Mutating an Antibody Fv Against a CENP-V/GFA Domain-Containing Protein

The surface that this antibody Fv covers combines strands, a helical segment and loops, with aromatic and acidic side chains among them. It belongs to the target, a CENP-V/GFA domain-containing protein from Alphaproteobacteria. All structures and binding outcomes here come from computation, and none is measured.

Target sequence: MTGTCLCGAVSVTIDAKPDFIHDCNCDLCRKSGGAWGYFSASQISTDGSTLSVMRTDKAEPAAEVHSCRSCSATTHFTMAKSFTDKHGPIDMVGVNMRLFSPMDLEGVEVRFPNGRDWSGDGAFEYRRPAITIGDDIGW

Starting Fv: VH: QVQLQESGPGLVKPSETLSLTCTVSGGSINDYENTWIRQPPGKGLEWIGYIHGSERTKYNPSLKSRVTISVDTSKSQFSLKLSSVTAADTAVYYCATILRLGIPGFARKDVWGHGTTVTVSS VL: DIQMTQSPSSVSASVGDRVTITCRASQGIRENLAWYQQKPGKAPKLLIYAGSRLQSGVPSRFSGSGSGTDFTLTISSLQPEDFATYYCQQLYKTPYTFGQGTKVEIK

Co-folded model of the target and the binder:
């Protein structure tokens, strides 16, 4: 299945629906507008030109966030090379699931982690109950 | 790459304190759940506890009164002290650094030491 | 404390067999489950995290499934290097308890 940015210049193709979507409240996720499905690099392909940036509010950012050069829509993140050089390889790509029609995502659970208050250790807490995407666009 | 090396005495007398150190090469020790796990001979794994950052500790309640885990950031080391040991504390002791990622991905990366055998015997 | 119960305690299998190991938590742990492989004299090696996510460098014949209380590790086609003991661990609430282990032996 394929999701696109607003102008259509960037597309992200995935093999299958994610097992869930993370709608996190941390500053990165709130300010980028990203709501992530997580994939290995072999499970996705991207087409089109993106601008990639690392967050500047942390000393050791883990991710590069990609957006469409034309319409600014957040498309995906990749692991920052500096982070994986330090900690070892991590096979992770996050896709902004807002690029996809809710119809394509029917049955997918959306989870709401409290990333803003996460201490850096232990399991995440969730700030509200999960929802399941259905015919209603309630997400 | 992160690499771990346990050190400490292999033999400890009953009622004394078991003291182990784990040296972390590479990475950044304050980012990890700097963890101790043990495995008695022929038995399963038991989580002892961790330290995250300089002061945030979590201990197994079954050992809490006897356990101290601490970190020396300048030496990139974390340590285990287990007081008042008995024969039941004979085990292989592993150190591990566990990185939990937030966003992105809630990914997890473990690095384990090779383990060090501690025997409690008179 | 959250108890983790693995089954079976051992399995006898041949190369090429499909092996299934289960792990049950005494209360809901959401997706907070890891699977480890341990060979004699060696430290455990992380295979699966978050219930179903394959750790980098782990062969794709390993897979994990489940959420809540019931979890499964599957080896789709057993290889000679897969004879080992397997442990689950919950990472939802401290103490982060392990299952008692499942030994996979050559038939």

Binder residues carry H: for the heavy chain or L: for the light chain, and target residues have no prefix. Numbering runs sequentially along each chain and follows no antibody scheme. Each trial mutates the parent, the best design so far.

The first trial is H:p.Asp31Glu + H:p.Gly102Ala. The aspartate in CDR-H1 lies near the like-charged Glu60, and the glycine in CDR-H3 grazes Trp118 and Phe124. The pair is predicted to leave the binder about as potent as the parent, and is set aside. Glutamate retains the charge near Glu60, and alanine adds little contact.

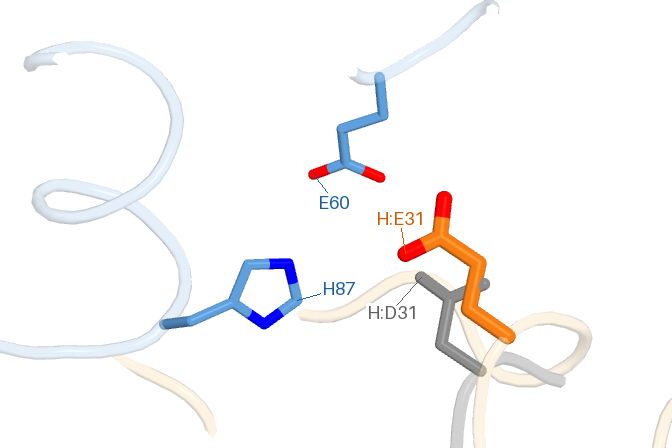
H:p.Asp31Glu near Glu60 and His87, with the old side chain gray, the new one orange and target residues blue. In every panel, a dashed line is a polar contact in that particular model; a bond that most other predictions lack is treated as absent in the text.

L:p.Arg30Tyr replaces a CDR-L1 arginine that rests against Tyr126. Predicted binding after this mutation is stronger, and the variant becomes the parent. Tyrosine contacts both Tyr126 and Arg111, while H:Ile103 gains packing elsewhere. An uncharged ring probably suits the neighborhood of Arg111 better than another positive charge.

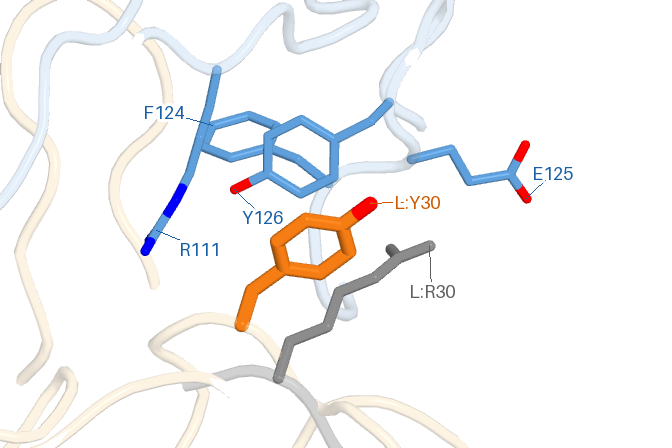
L:p.Arg30Tyr with Arg111, Phe124 and Tyr126.

H:p.Ile103Val shortens a CDR-H3 side chain that touches His22, Cys24, Cys29, Pro113 and Phe124. The modelled interaction keeps roughly the strength of the parent, which stays. Valine contacts Phe77 instead, suggesting that this part of the loop has alternative resting places.

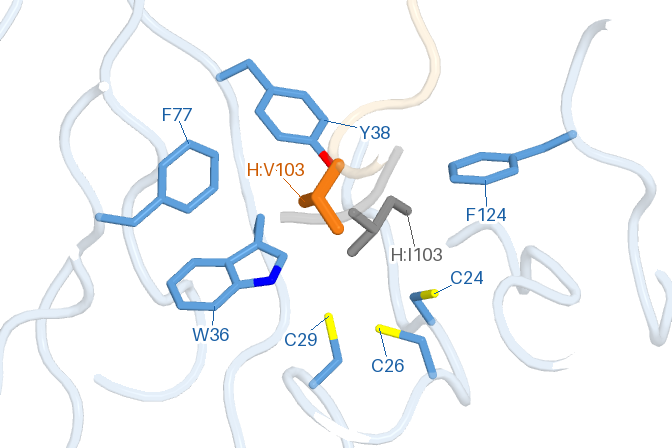
H:p.Ile103Val among Cys24, Cys29, Phe77 and Phe124.

H:p.Arg100Trp replaces a CDR-H3 arginine that lies against Trp118 and Gly122 and hydrogen-bonds to the Gly122 backbone. With this mutation, the binder is expected to underperform the parent. Tryptophan spreads over Trp118, Asp121, Gly122 and Ala123 but lacks the hydrogen bond. A flexible, positive side chain may fit this acidic loop better than a bulky ring.

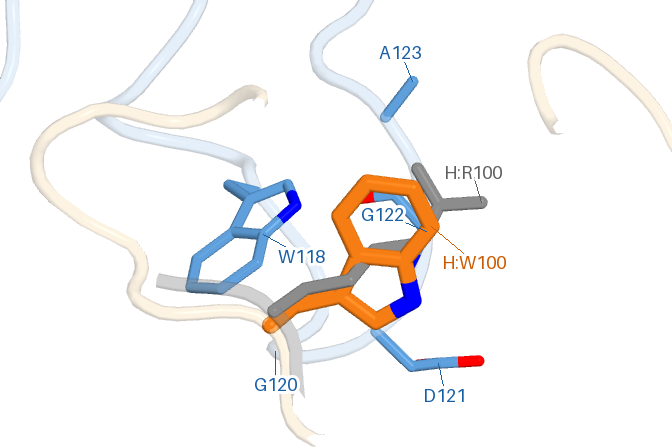
H:p.Arg100Trp beside Trp118 and the Gly120 to Ala123 segment.

H:p.Leu99Gly removes a CDR-H3 side chain that contacts Phe83 and His87 in the target's helical segment. The prediction is a less potent binder. Glycine makes no lasting contact, the pose shifts, and H:Tyr32 also leaves His87. The leucine probably seats the Fv on the helix, although glycine's flexibility may contribute to the loss.

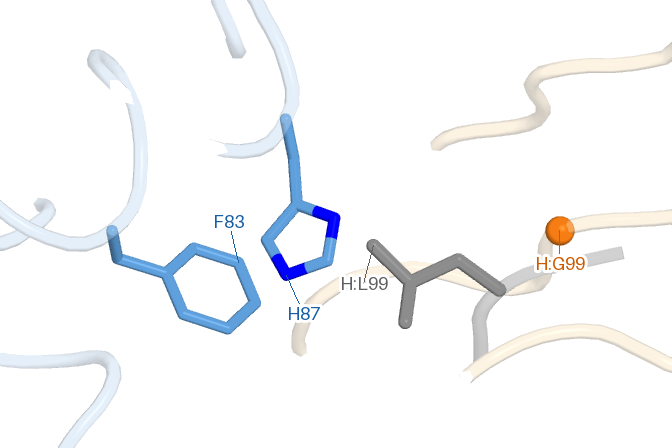
H:p.Leu99Gly opposite Phe83 and His87.

H:p.Pro104Met alters a CDR-H3 proline that sits against Leu28, Trp36 and Phe77. Computed binding is about the same, so the parent is retained. Methionine reaches Tyr38, Phe77, Met79 and Met92, while H:Ile103 changes partners. One set of largely hydrophobic contacts seems to substitute for another.

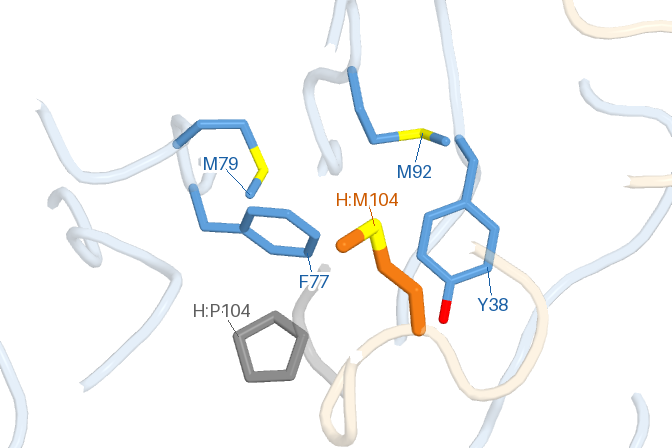
H:p.Pro104Met with Tyr38, Phe77, Met79 and Met92, the old binder overlaid on the new pose.

H:p.Ile103Val + L:p.Asn32Tyr combines shortening the isoleucine, with its contacts from His22 to Phe124, and replacing a CDR-L1 asparagine that just brushes Ala123. The variant's predicted interaction holds about level, and neither mutation is kept. Valine retains Phe124. Tyrosine packs against Ala123 and Tyr126 and hydrogen-bonds to Tyr126 and the Phe124 backbone. However, L:Glu31 loses its own bond to Tyr126, so gains and losses may cancel.

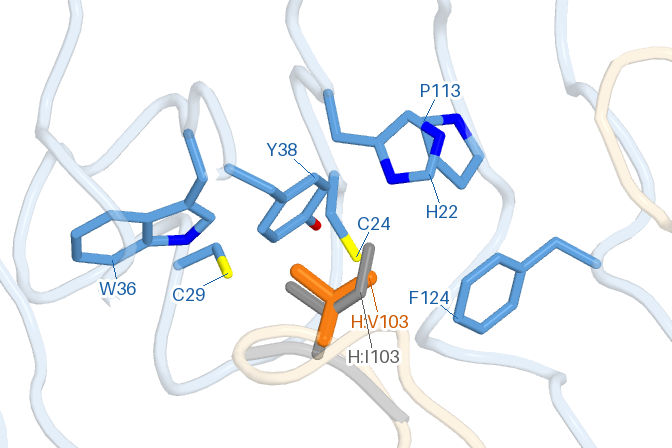
H:p.Ile103Val with His22, Cys24, Cys29, Pro113 and Phe124.

In H:p.Pro104Ser + L:p.Arg53Phe, the proline is again the one against Leu28, Trp36 and Phe77. The CDR-L2 arginine contacts Tyr38, Phe39 and Met92, and hydrogen-bonds to Ser40 and the backbones of Tyr38, Phe39 and Asp91. With both mutations, the binder is predicted to outbind the parent, and it takes the parent's place. Serine touches Tyr38 and Met92, phenylalanine lies against Tyr38 and Phe39, and H:Phe106 gains Met92. Aromatic packing and a resettled CDR-H3 may outweigh the lost hydrogen bonds, but neither mutation can be credited separately.

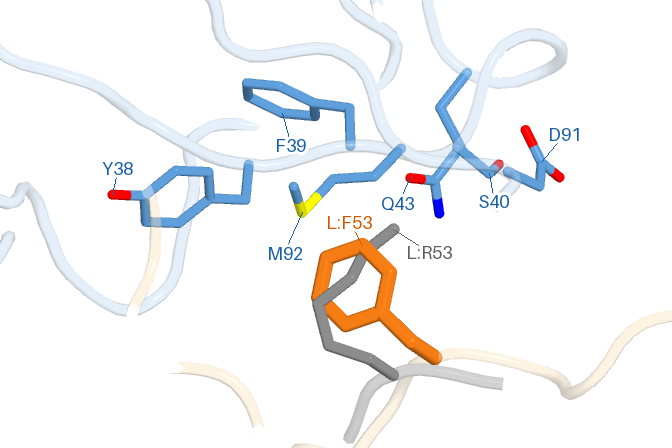
L:p.Arg53Phe with Tyr38, Phe39, Ser40, Asp91 and Met92.

H:p.Gly102Pro + H:p.Arg108Lys changes the glycine skirting Trp118 and Phe124, along with a CDR-H3 arginine that contacts Ile90 and hydrogen-bonds to the His87 and Pro89 backbones. Predicted potency is about equal, and the parent stands. Proline finds Ala62 and Phe83, whereas lysine only skims Pro89 and Ile90. The new packing may balance the missing bonds.

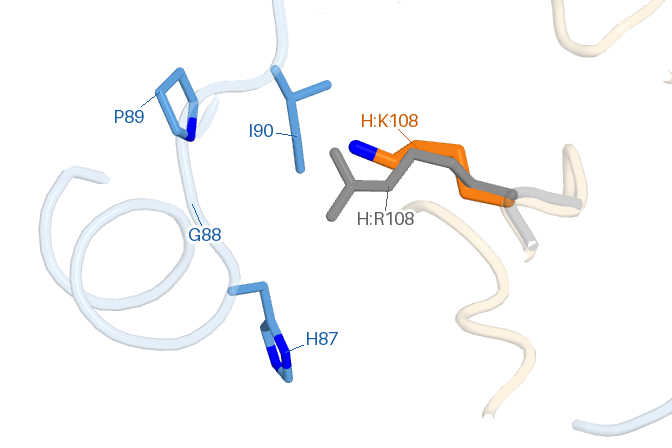
H:p.Arg108Lys beside His87, Gly88, Pro89 and Ile90.

L:p.Tyr30Gly + L:p.Tyr92Gly removes the ring against Arg111 and Tyr126 and a CDR-L3 ring against Ala123. Binding is predicted to be far weaker. L:Gly30 has no stable contact, and L:Gly92 hardly reaches Ala123. Lost packing and looser loops are likely causes, though each position's share is unknown.

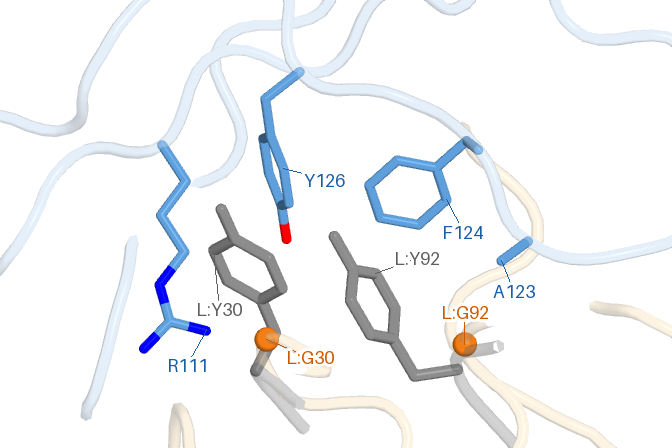
L:p.Tyr30Gly + L:p.Tyr92Gly with Arg111, Ala123, Phe124 and Tyr126.

H:p.Gly102Pro + L:p.Asn32Tyr replaces two residues at the edge of contact, the glycine near Trp118 and Phe124 and the asparagine near Ala123. The computed interaction roughly matches that of the parent, which remains. Proline again meets Ala62 and Phe83, and tyrosine again bonds to Phe124 and Tyr126. H:Arg100 loses Ala123 and H:Ser104 loses Met92, which may offset these additions.

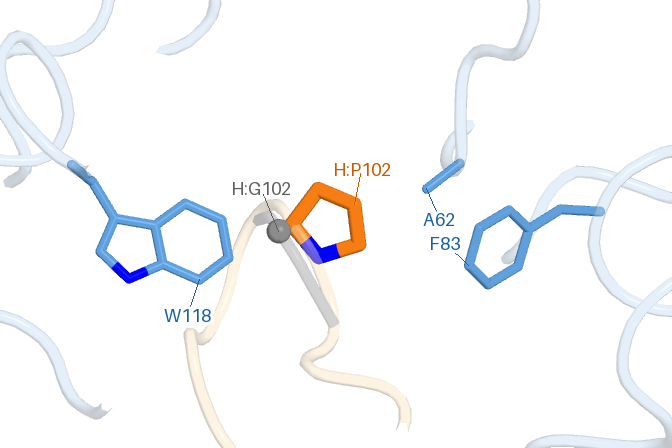
H:p.Gly102Pro with Ala62, Phe83 and Trp118.

H:p.His52Asp + H:p.Arg56Lys changes two CDR-H2 residues that press against Asp121, the arginine also forming a salt bridge with it. The binder is expected to track the parent closely, and the pair is not adopted. Aspartate puts a like charge near Asp121, and lysine scarcely touches Ser119 or Asp121. These contacts look poorer and do not explain the outcome.

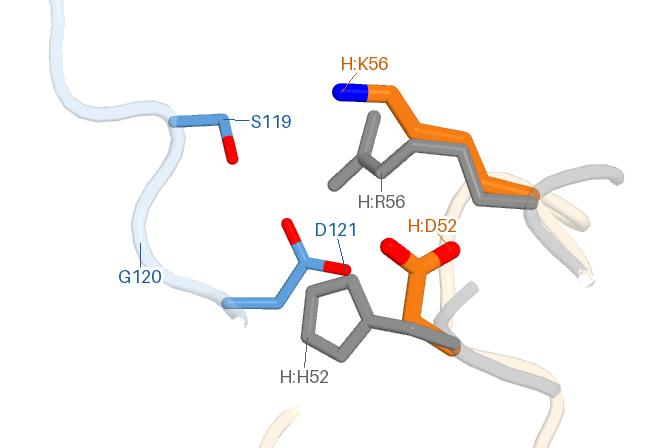
H:p.His52Asp + H:p.Arg56Lys near Ser119, Gly120 and Asp121.

H:p.Arg100Trp + H:p.Gly102Pro replaces the arginine, which now contacts Trp118, Gly122 and Ala123, and the glycine bordering Trp118 and Phe124. Modelled potency is about unchanged, so the parent carries on. Tryptophan adds Asp121 and proline packs against Ala62 and Phe83, while H:Glu33 and H:Tyr50 lose hydrogen bonds to the target loop. The changes may roughly balance.

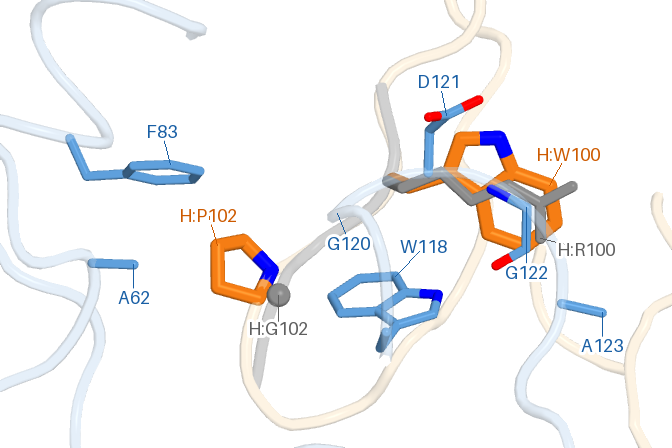
H:p.Arg100Trp + H:p.Gly102Pro with Ala62, Phe83, Trp118 and Gly120 to Ala123.

H:p.Arg100Trp is next tried alone, replacing the same arginine against Trp118, Gly122 and Ala123. Predicted binding is weaker, although tryptophan keeps those contacts and adds Asp121. Here the arginine has no Gly122 hydrogen bond to lose, so charge or shape better explains both single-mutation results. Comparison with the preceding trial suggests that H:Pro102 compensates for the tryptophan.

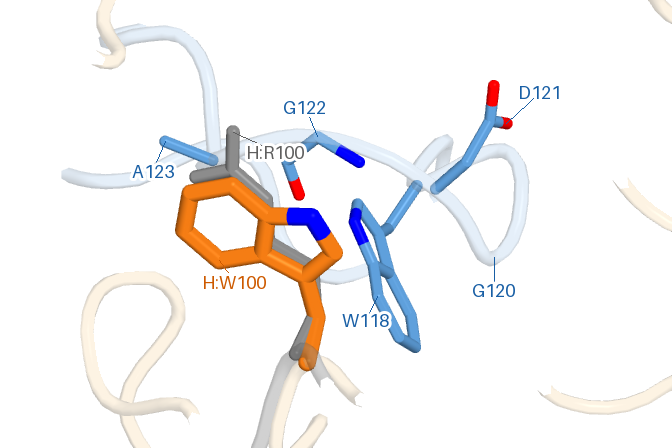
H:p.Arg100Trp with Trp118, Asp121, Gly122 and Ala123.

L:p.Asn32Tyr by itself enlarges the residue that brushes Ala123. The interaction is predicted to keep about the same strength, and the mutation is left out. Tyrosine packs against Ala123 and bonds to Tyr126 and the Phe124 backbone, but H:Arg100 loses Ala123 and L:Ser67 loses a hydrogen bond to Arg111. As in the earlier combinations, it seems to trade contacts without net benefit.

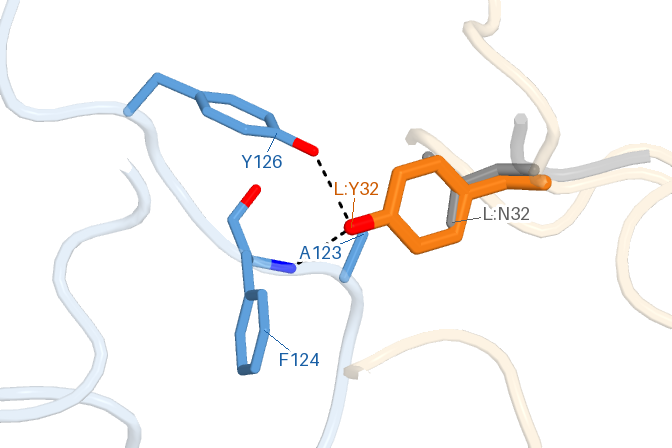
L:p.Asn32Tyr with Ala123, Phe124 and Tyr126.

In H:p.Glu33Ile + L:p.Tyr49Asp, the CDR-H1 glutamate lies against the like-charged Asp121 and hydrogen-bonds to the Gly122 backbone, while the framework tyrosine grazes Ile90 and Asp91. With this pair, the binder is expected to fall behind the parent. Isoleucine keeps only the Asp121 packing, aspartate makes no steady contact, and H:Arg108 loses its bonds to His87 and Pro89. The lost hydrogen bonds, or a new negative charge in the vicinity of Asp91, may outweigh the relief of repulsion at Asp121.

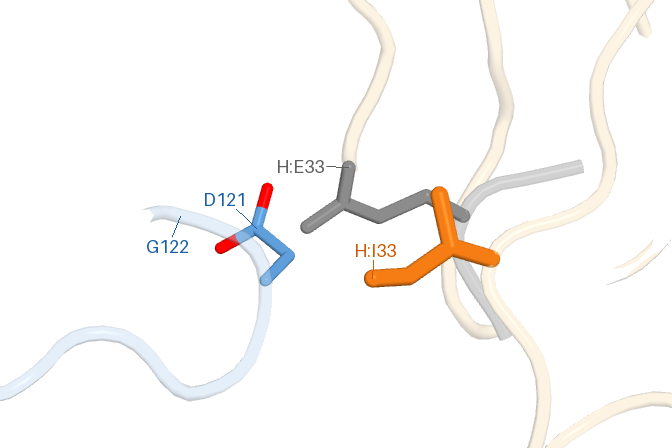
H:p.Glu33Ile beside Asp121 and Gly122.

The best design overall carries H:p.Pro104Ser + L:p.Arg30Tyr + L:p.Arg53Phe. It is predicted to bind far better than the starting Fv, and its interface is modelled with confidence.

Final Fv: VH: QVQLQESGPGLVKPSETLSLTCTVSGGSINDYENTWIRQPPGKGLEWIGYIHGSERTKYNPSLKSRVTISVDTSKSQFSLKLSSVTAADTAVYYCATILRLGISGFARKDVWGHGTTVTVSS VL: DIQMTQSPSSVSASVGDRVTITCRASQGIYENLAWYQQKPGKAPKLLIYAGSFLQSGVPSRFSGSGSGTDFTLTISSLQPEDFATYYCQQLYKTPYTFGQGTKVEIK

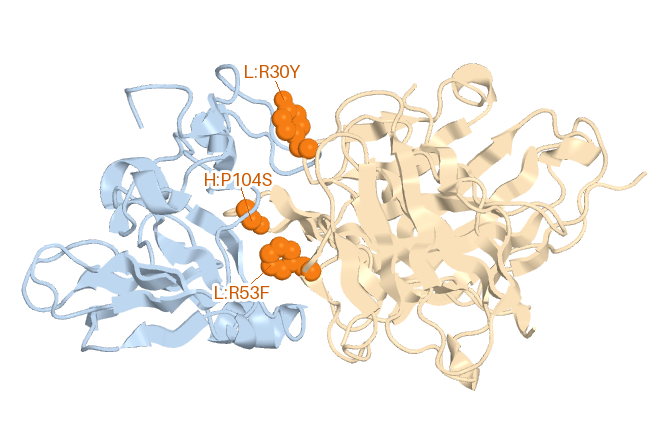
The final complex, with the target pale blue, the binder pale orange and the side chains that differ from the start as orange spheres.

For this target, the predictions favor an aromatic ring at L:30 against Arg111 and Tyr126, with L:Tyr92 retained against Ala123. They favor leucine at H:99 against Phe83 and His87, with H:Leu101 and H:Phe106, both untested, extending the hydrophobic contact. Over Tyr38, Phe39 and Met92, they favor L:Phe53 together with the small H:Ser104. Along the loop from Trp118 to Ala123, they prefer arginine to tryptophan at H:100. Positions H:31, H:52, H:56, H:102, H:103, H:108 and L:32 tolerate the replacements tried, some only tested in pairs.

The changes to avoid, by the same predictions, are glycine at H:99, glycines at L:30 and L:92 together, tryptophan alone at H:100, and H:Ile33 paired with L:Asp49. Extra contacts are no guarantee of stronger predicted binding, since a side chain that gains one often does so as its neighbors lose another.